The target is cold shock protein 2 from Planctomycetia, a member of a family of small proteins that bind single-stranded nucleic acids. Its site is a face of beta strands with exposed aromatic side chains, bordered by lysine-bearing loops.

Target sequence: MSQGTIKKLTDKGFGFIQGERGDIFFHLSSCDDCQFDDLREGQLVEYTEGQGPKGPRAENVRLIEG

The binder is a nanobody, numbered sequentially along its chain, which starts as: QVQLVESGGGLVQAGGSLRLSCAASGYTDDDYKIGWYRQAPGKERELVAGIYLIGDLTYYADSVKGRFTISRDNAKNTVYLQMNSLKPEDTAVYYCAAFDLTDPDLDYWGQGTQVTVSS

Predicted starting complex, target first:
Amino acid sequence: MSQGTIKKLTDKGFGFIQGERGDIFFHLSSCDDCQFDDLREGQLVEYTEGQGPKGPRAENVRLIEG
Amino acid sequence: QVQLVESGGGLVQAGGSLRLSCAASGYTDDDYKIGWYRQAPGKERELVAGIYLIGDLTYYADSVKGRFTISRDNAKNTVYLQMNSLKPEDTAVYYCAAFDLTDPDLDYWGQGTQVTVSS
């Protein structure tokens, strides 16, 4: 499990998280317990780092609540 | 309709350099990532390097880090793989592929270019 900050969101259902090991891509289908459209740049998230045949991507993305 | 054409392959001595090109046609936006893959005889196809066209984020397989560099020329819709310090184990057919970031079921592949590194 990794933590990062939402760096960029697109209106096409994907974005990028600034993590400890660099920026990582995520798709709206990887959002857990939150809606992609409710995300804002600068929010803190946790995620699982995936490494599939198409390269690294974030999975199980969810907001970190304080 | 996305089409990808690889070029720049050939025969090179160990320690040498080659630059592969992946010219893309049929897409006009930055909703794709481009990856280079390679497959040696009798082996599984493996990821070499990739680049997200929005933001220019890059990634590399451990076996090529420090030797290969992926880049792009936005004006030409072309992605490059600069391969330095080539080794005989880099011998393979190299493929470029485009992956649609908005639809994970859509991908496109070139026909490949042969790279042969002689000792």
């Amino acid at each position: 499990m990794s933590q990062g900050t939402i760096k960029k969101l697109t209106d096409k259902g994907f974005g990028f998280i600034q993590g400890e090991r660099g920026d990582i891509f995520f798709h709206l289908s990887s959002c857990d317990d939150c809606q992609f459209d409710d995300l804002r740049e600068g929010q803190l998230v946790e995620y699982t780092e995936g490494q599939g045949p198409k390269g690294p991507r974030a999975e199980n993305v969810r907001l970190i609540e304080g | 309709q996305v089409q990808l054409v690889e070029s720049g392959g050939g025969l090179v001595q160990a320690g040498g350099s080659l630059r592969l090109s992946c010219a893309a046609s049929g897409y006009t936006d930055d909703d794709y990532k481009i990856g280079w893959y390679r497959q040696a005889p009798g082996k599984e196809r493996e990821l070499v390097a990739g680049i997200y066209l929005i933001g220019d984020l890059t990634y590399y397989a451990d076996s090529v880090k420090g030797r290969f560099t992926i880049s792009r020329d936005n004006a030409k819709n072309t992605v490059y793989l600069q391969m330095n310090s080539l080794k005989p184990e880099d011998t393979a057919v190299y493929y470029c592929a485009a992956f649609d970031l908005t639809d994970p079921d859509l991908d496109y592949w070139g026909q490949g270019t042969q790279v042969t590194v002689s000792s």

Initially, its CDR1 loop meets target Lys12 and Phe14, CDR2 covers target Phe16 and Phe25, and CDR3 reaches across target Phe14, Phe25, His27 and Lys54. All structures and binding outcomes here are computed, not measured. Each mutant is built on and compared with the reference, the best design so far.

## Mutant 1: positions 33 and 57

The predicted effect of serine in place of Lys33 and proline in place of Leu57 is about neutral. Ser33 gives up a hydrogen bond to the backbone of target Lys54, while Pro57 keeps leucine's contacts with target Phe16 and Asp23. Binder Asp29 gains a salt bridge to target Lys12, which may compensate. The starting design remains the reference.

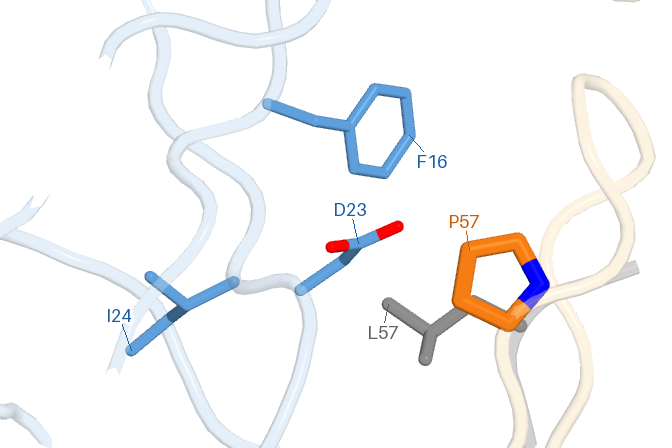
Proline in place of Leu57 near target Phe16 and Asp23, with the old side chain gray, the new one orange and target residues blue. Here and below, any dashes link polar atoms that lie close in one sampled model; only those that persist from model to model count as bonds in the text.

## Mutant 2: positions 33, 57 and 59

Arginine in place of Lys33, glycine in place of Leu57 and arginine in place of Tyr59 bring a predicted loss of binding. No reliable complex emerges, but removing leucine from target Phe16 and tyrosine from target Gly55 and Pro56 plausibly costs packing.

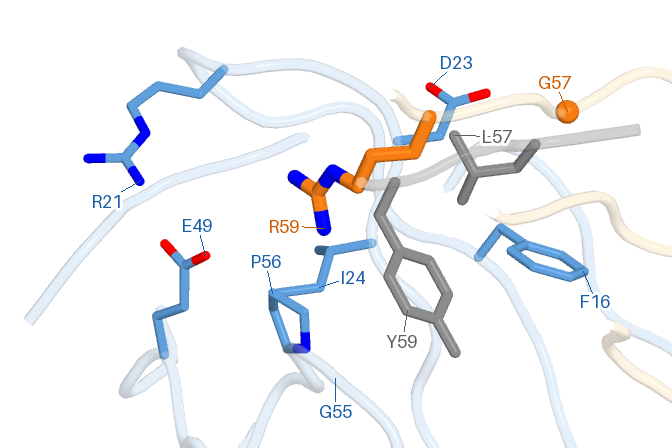
Arginine in place of Tyr59 and glycine in place of Leu57, with target Phe16, Asp23 and Pro56.

## Mutant 3: positions 52, 57 and 102

Arginine in place of Tyr52, methionine in place of Leu57 and valine in place of Thr102 sharply lower predicted affinity. The new contacts are uncertain. Tyr52 lies against target Phe16 and Phe25, where burying a charge could be costly.

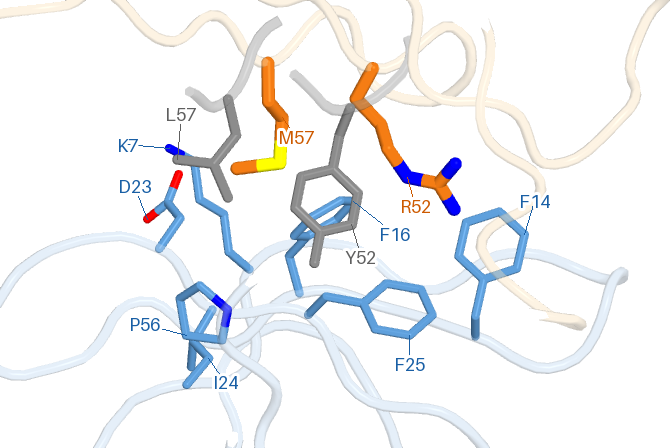
Arginine in place of Tyr52 and methionine in place of Leu57, with target Phe16, Asp23 and Phe25.

## Mutant 4: positions 29 and 102

With isoleucine in place of Asp29 and aspartate in place of Thr102, the mutant is predicted to underperform the reference. It cannot be placed confidently. Asp29 only grazes target Lys12, whereas Thr102 rests on target Lys12 and Phe14, whose ring may make a poor neighbour for a carboxylate.

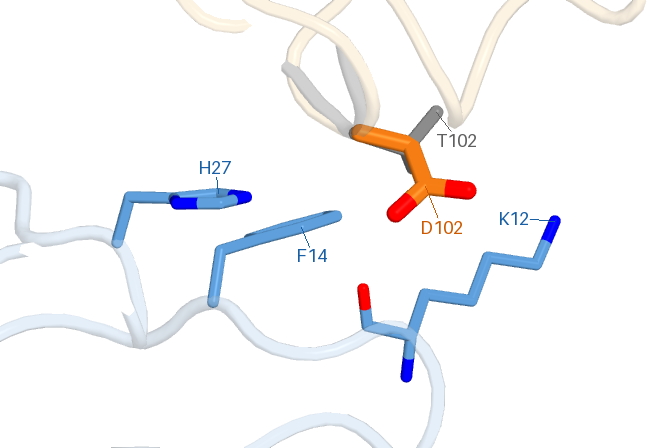
Aspartate in place of Thr102, with target Lys12, Phe14 and His27.

## Mutant 5: positions 55 and 102

The computed effect of leucine in place of Gly55 and valine in place of Thr102 is improved binding. Leu55 reaches target Lys8 and Phe16, where glycine makes no lasting contact. Val102 preserves threonine's packing against target Lys12 and Phe14 and its backbone hydrogen bond to target His27. Added nonpolar surface at either position could explain the gain. This mutant becomes the reference.

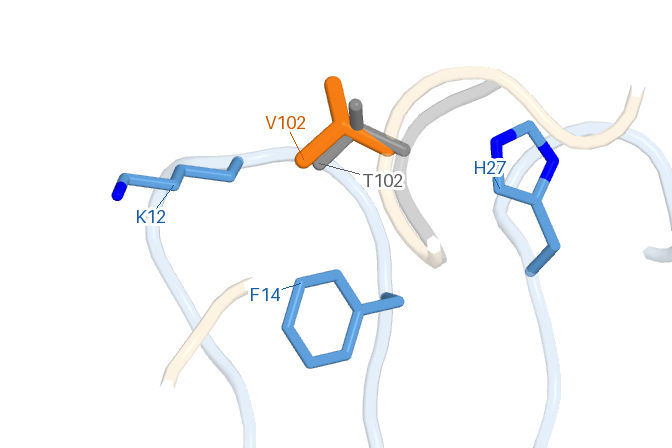
Valine in place of Thr102, with target Lys12, Phe14 and His27.

## Mutant 6: positions 59, 99 and 101

Arginine in place of Tyr59, tryptophan in place of Phe99 and tyrosine in place of Leu101 give a large predicted loss of binding. The original residues touch target Pro56, Lys54 and the Phe14–Phe25 pair, respectively. The replacements may fit poorly, though there is no dependable structure to check.

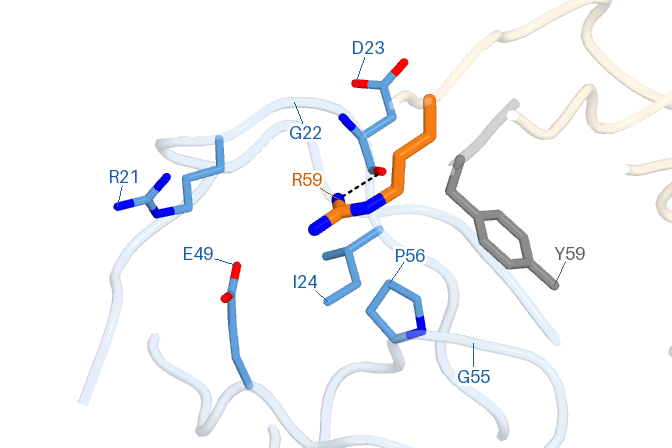
Arginine in place of Tyr59, with target Asp23, Gly55 and Pro56.

## Mutant 7: positions 52 and 55

Leucine in place of Tyr52 and alanine in place of Leu55 leave predicted affinity essentially unchanged. Leu52 still covers target Phe16 and Phe25 but loses the hydrogen bond to the target's Pro56 backbone, suggesting that bond is dispensable. Ala55 retains target Phe16, while both it and binder Ile54 lose target Lys8. Neither substitution is kept.

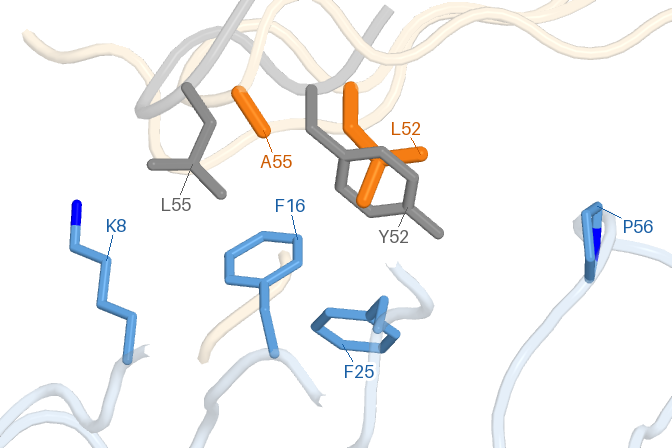
Leucine in place of Tyr52 and alanine in place of Leu55, with target Lys8, Phe16, Phe25 and Pro56.

## Mutant 8: positions 33, 101 and 107

With arginine in place of both Lys33 and Leu101, and glycine in place of Asp107, modelled binding falls far below the reference. The binding geometry is unresolved. One likely cost is putting a charge where leucine covers target Phe14 and Phe25.

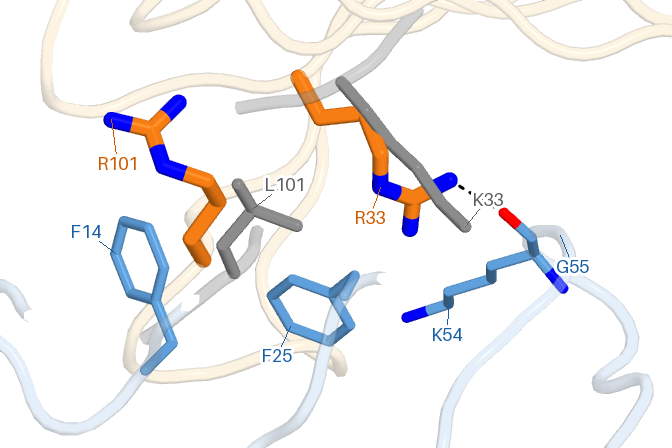
Arginine in place of Leu101 and Lys33, with target Phe14, Phe25 and Lys54.

## Mutant 9: positions 55 and 107

The expected effect of phenylalanine in place of Leu55 and glutamate in place of Asp107 is reduced binding. Phe55 keeps target Lys8 and Phe16, and position 107 still only brushes target Lys54. Binder Ile54 loses target Lys8, perhaps displaced by the ring, but the contacts otherwise explain little.

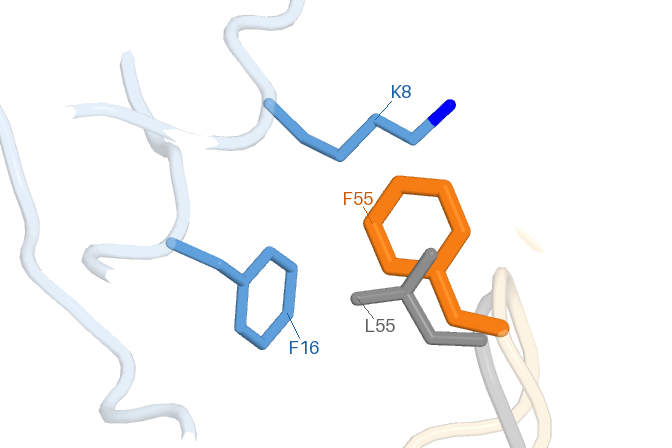
Phenylalanine in place of Leu55, with target Lys8 and Phe16.

## Mutant 10: positions 33, 57 and 104

Arginine in place of Lys33, proline in place of Leu57 and leucine in place of Pro104 yield a predicted gain in binding. Arg33 and Pro57 keep their predecessors' contacts. Leu104 retains packing against target His27 and a backbone hydrogen bond to target Lys54, and adds target Phe25. Binder Ile54 also gains target Phe14, and binder Leu55 target Lys7. Fuller coverage of the aromatic face may be the reason, and all three substitutions enter the reference.

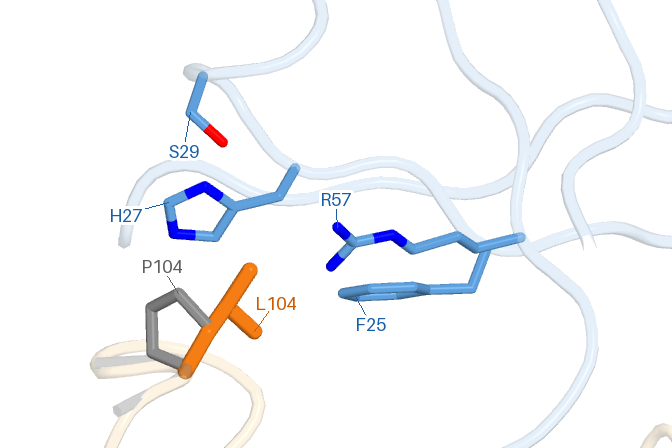
Leucine in place of Pro104, with target Phe25 and His27.

## Mutant 11: positions 31 and 59

Tryptophan in place of Asp31 and valine in place of Tyr59 lower computed affinity. Trp31 forfeits the salt bridge to target Lys12. Val59 keeps target Pro56 but loses target Gly55 and a hydrogen bond to the target's Lys54 backbone. Nearby hydrogen bonds also shift, and either substitution could be responsible.

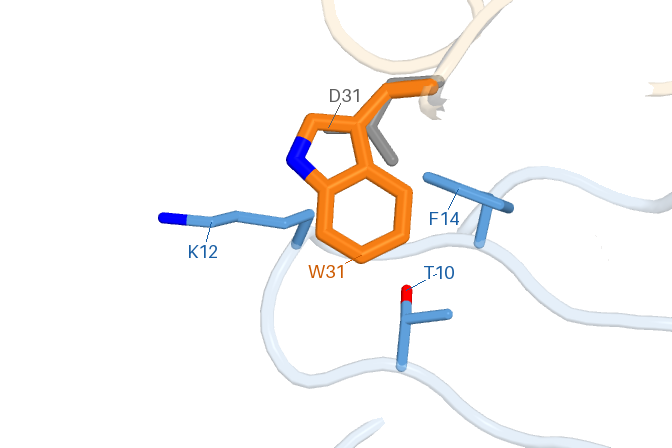
Tryptophan in place of Asp31, with target Lys12 and Phe14.

## Mutant 12: positions 33, 101 and 102

With proline in place of Arg33, phenylalanine in place of Leu101 and leucine in place of Val102, predicted binding trails the reference by far. No trustworthy arrangement emerges. Proline cannot donate arginine's hydrogen bond to target Lys54, and the two larger residues may crowd target Phe14.

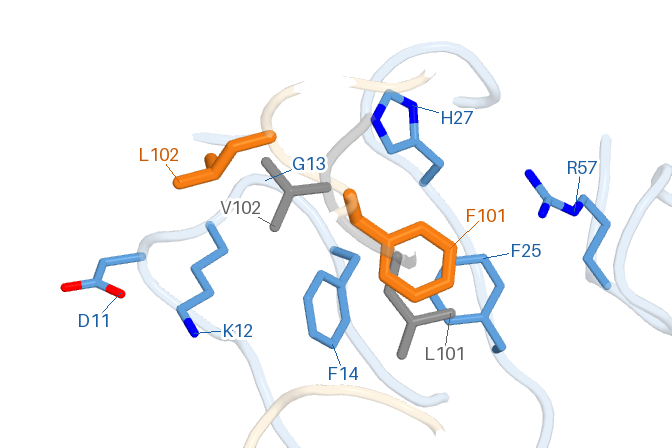
Phenylalanine in place of Leu101 and leucine in place of Val102, with target Lys12, Phe14 and Phe25.

## Mutant 13: positions 29 and 101

The modelled effect of asparagine in place of Asp29 and glycine in place of Leu101 is a large reduction in binding. Asn29 loses the salt bridge that the current reference makes to target Lys12. Gly101 scarcely reaches target Phe14 and Phe25, probably leaving a gap over these rings.

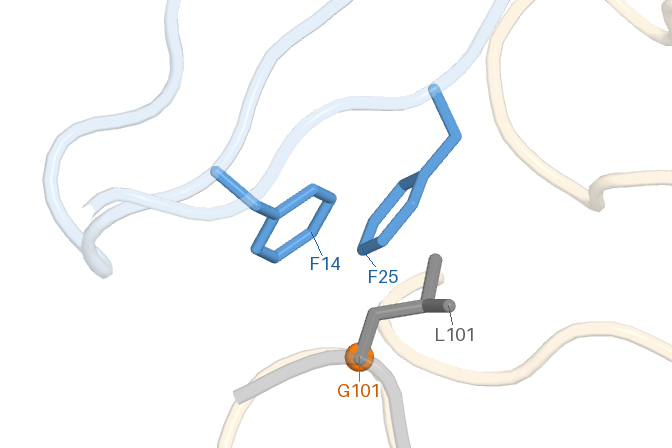
Glycine in place of Leu101, with target Phe14 and Phe25.

## Mutant 14: positions 29 and 104

The predicted outcome of tyrosine in place of both Asp29 and Leu104 is a large loss of binding. Tyr29 loses contact with target Lys12. Tyr104 stays on target His27 but trades target Phe25 for target Arg57, suggesting that its ring fits this space less well.

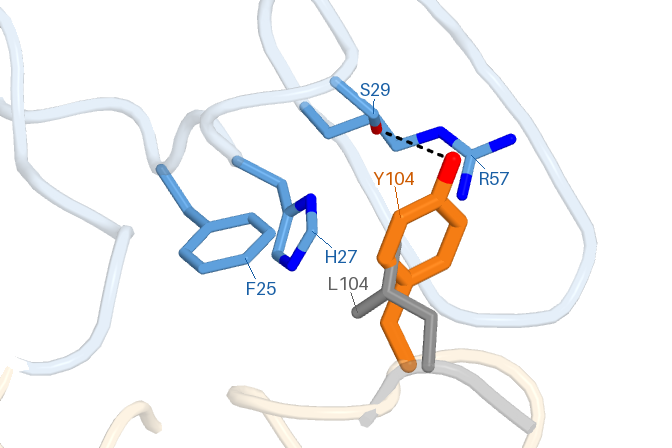
Tyrosine in place of Leu104, with target Phe25, His27 and Arg57.

## Mutant 15: positions 101 and 104

Tyrosine in place of Leu101 and valine in place of Leu104 greatly lower expected affinity. Tyr101 still touches target Phe14 and Phe25, but the shorter Val104 loses target Phe25 and His27. Binder Val102 also loses its backbone hydrogen bond to target His27, so CDR3 may sit less snugly.

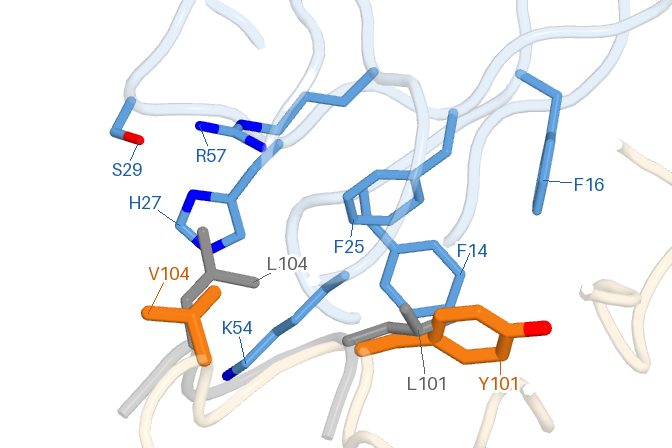
Tyrosine in place of Leu101 and valine in place of Leu104, with target Phe14, Phe25 and His27.

## Mutant 16: positions 54 and 101

With lysine in place of Ile54 and phenylalanine in place of Leu101, the mutant is predicted to fall far short of the reference. Its placement is uncertain. Ile54 lies against target Lys8, Phe14 and Phe16, so lysine may meet both a like charge and a nonpolar surface, while Phe101 may be too bulky.

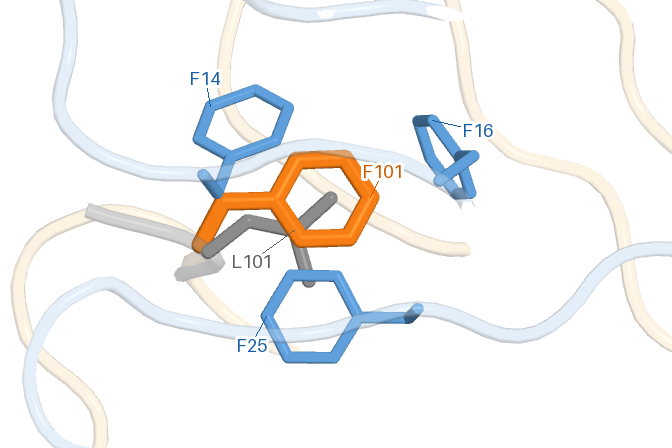
Phenylalanine in place of Leu101, with target Phe14, Phe16 and Phe25.

## Mutant 17: positions 29 and 99

The predicted effect of asparagine in place of Asp29 and glutamate in place of Phe99 is improved binding. Glu99 stays against target Lys54, which gains a salt bridge from binder Asp107 and packing from framework Leu47. A more acidic setting for this lysine may outweigh the losses: position 29's salt bridge, Leu55's contact with target Phe16, and hydrogen bonds from binder Tyr37 and Tyr52 to the target backbone. Both substitutions are kept.

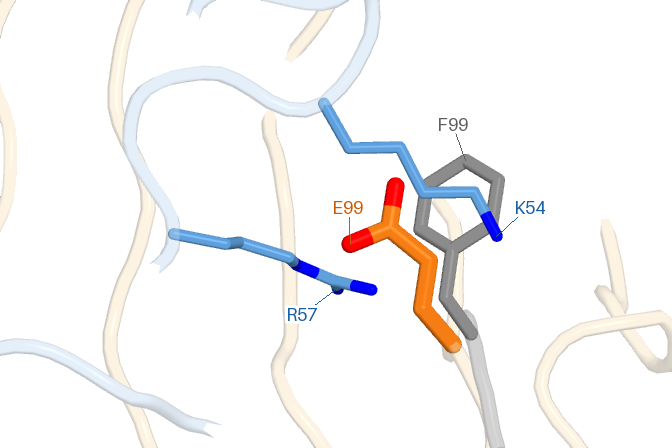
Glutamate in place of Phe99, with target Lys54 and Arg57.

## What this target wants

Mutant 17 is the best design, with a confidently modelled interface and far better predicted binding than the start. It carries Asn29, Arg33, Leu55, Pro57, Glu99, Val102 and Leu104.

Final sequence: QVQLVESGGGLVQAGGSLRLSCAASGYTNDDYRIGWYRQAPGKERELVAGIYLILDPTYYADSVKGRFTISRDNAKNTVYLQMNSLKPEDTAVYYCAAEDLVDLDLDYWGQGTQVTVSS

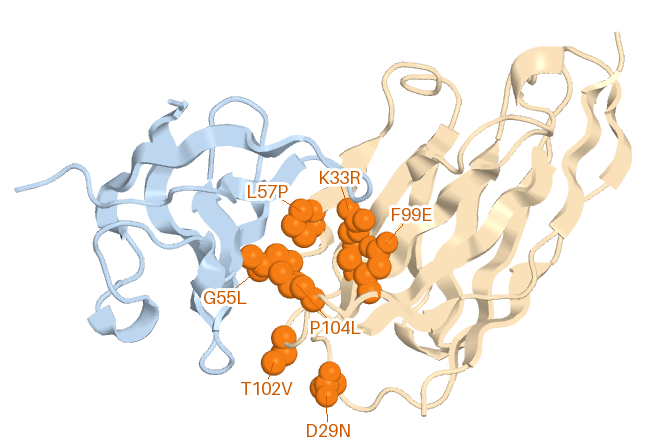
The final complex, with the target pale blue, the binder pale orange and side chains that differ from the start as orange spheres.

Because substitutions always come in groups, individual preferences are inferences. The predictions favor nonpolar cover for the target's Phe14, Phe16, Phe25 and His27, supplied by binder Tyr52, Ile54, Pro57, Leu101, Val102 and Leu104, with Leu55 against target Lys7 and Lys8. Leucine at 101 has the strongest support, since every mutant replacing it fares far worse. Positions 52 and 57 appear more tolerant, each also accepting leucine.

Around this core, the predictions favor acidic partners for the target's lysines: binder Asp31 for target Lys12, and binder Glu99 and Asp107 for target Lys54. They also favor keeping binder Tyr59 against target Pro56, while either lysine or arginine at binder position 33 can bond to the target's Lys54 backbone. They argue against charges over the aromatic face, aromatic rings at binder positions 101 and 104, and shrinking either of those leucines.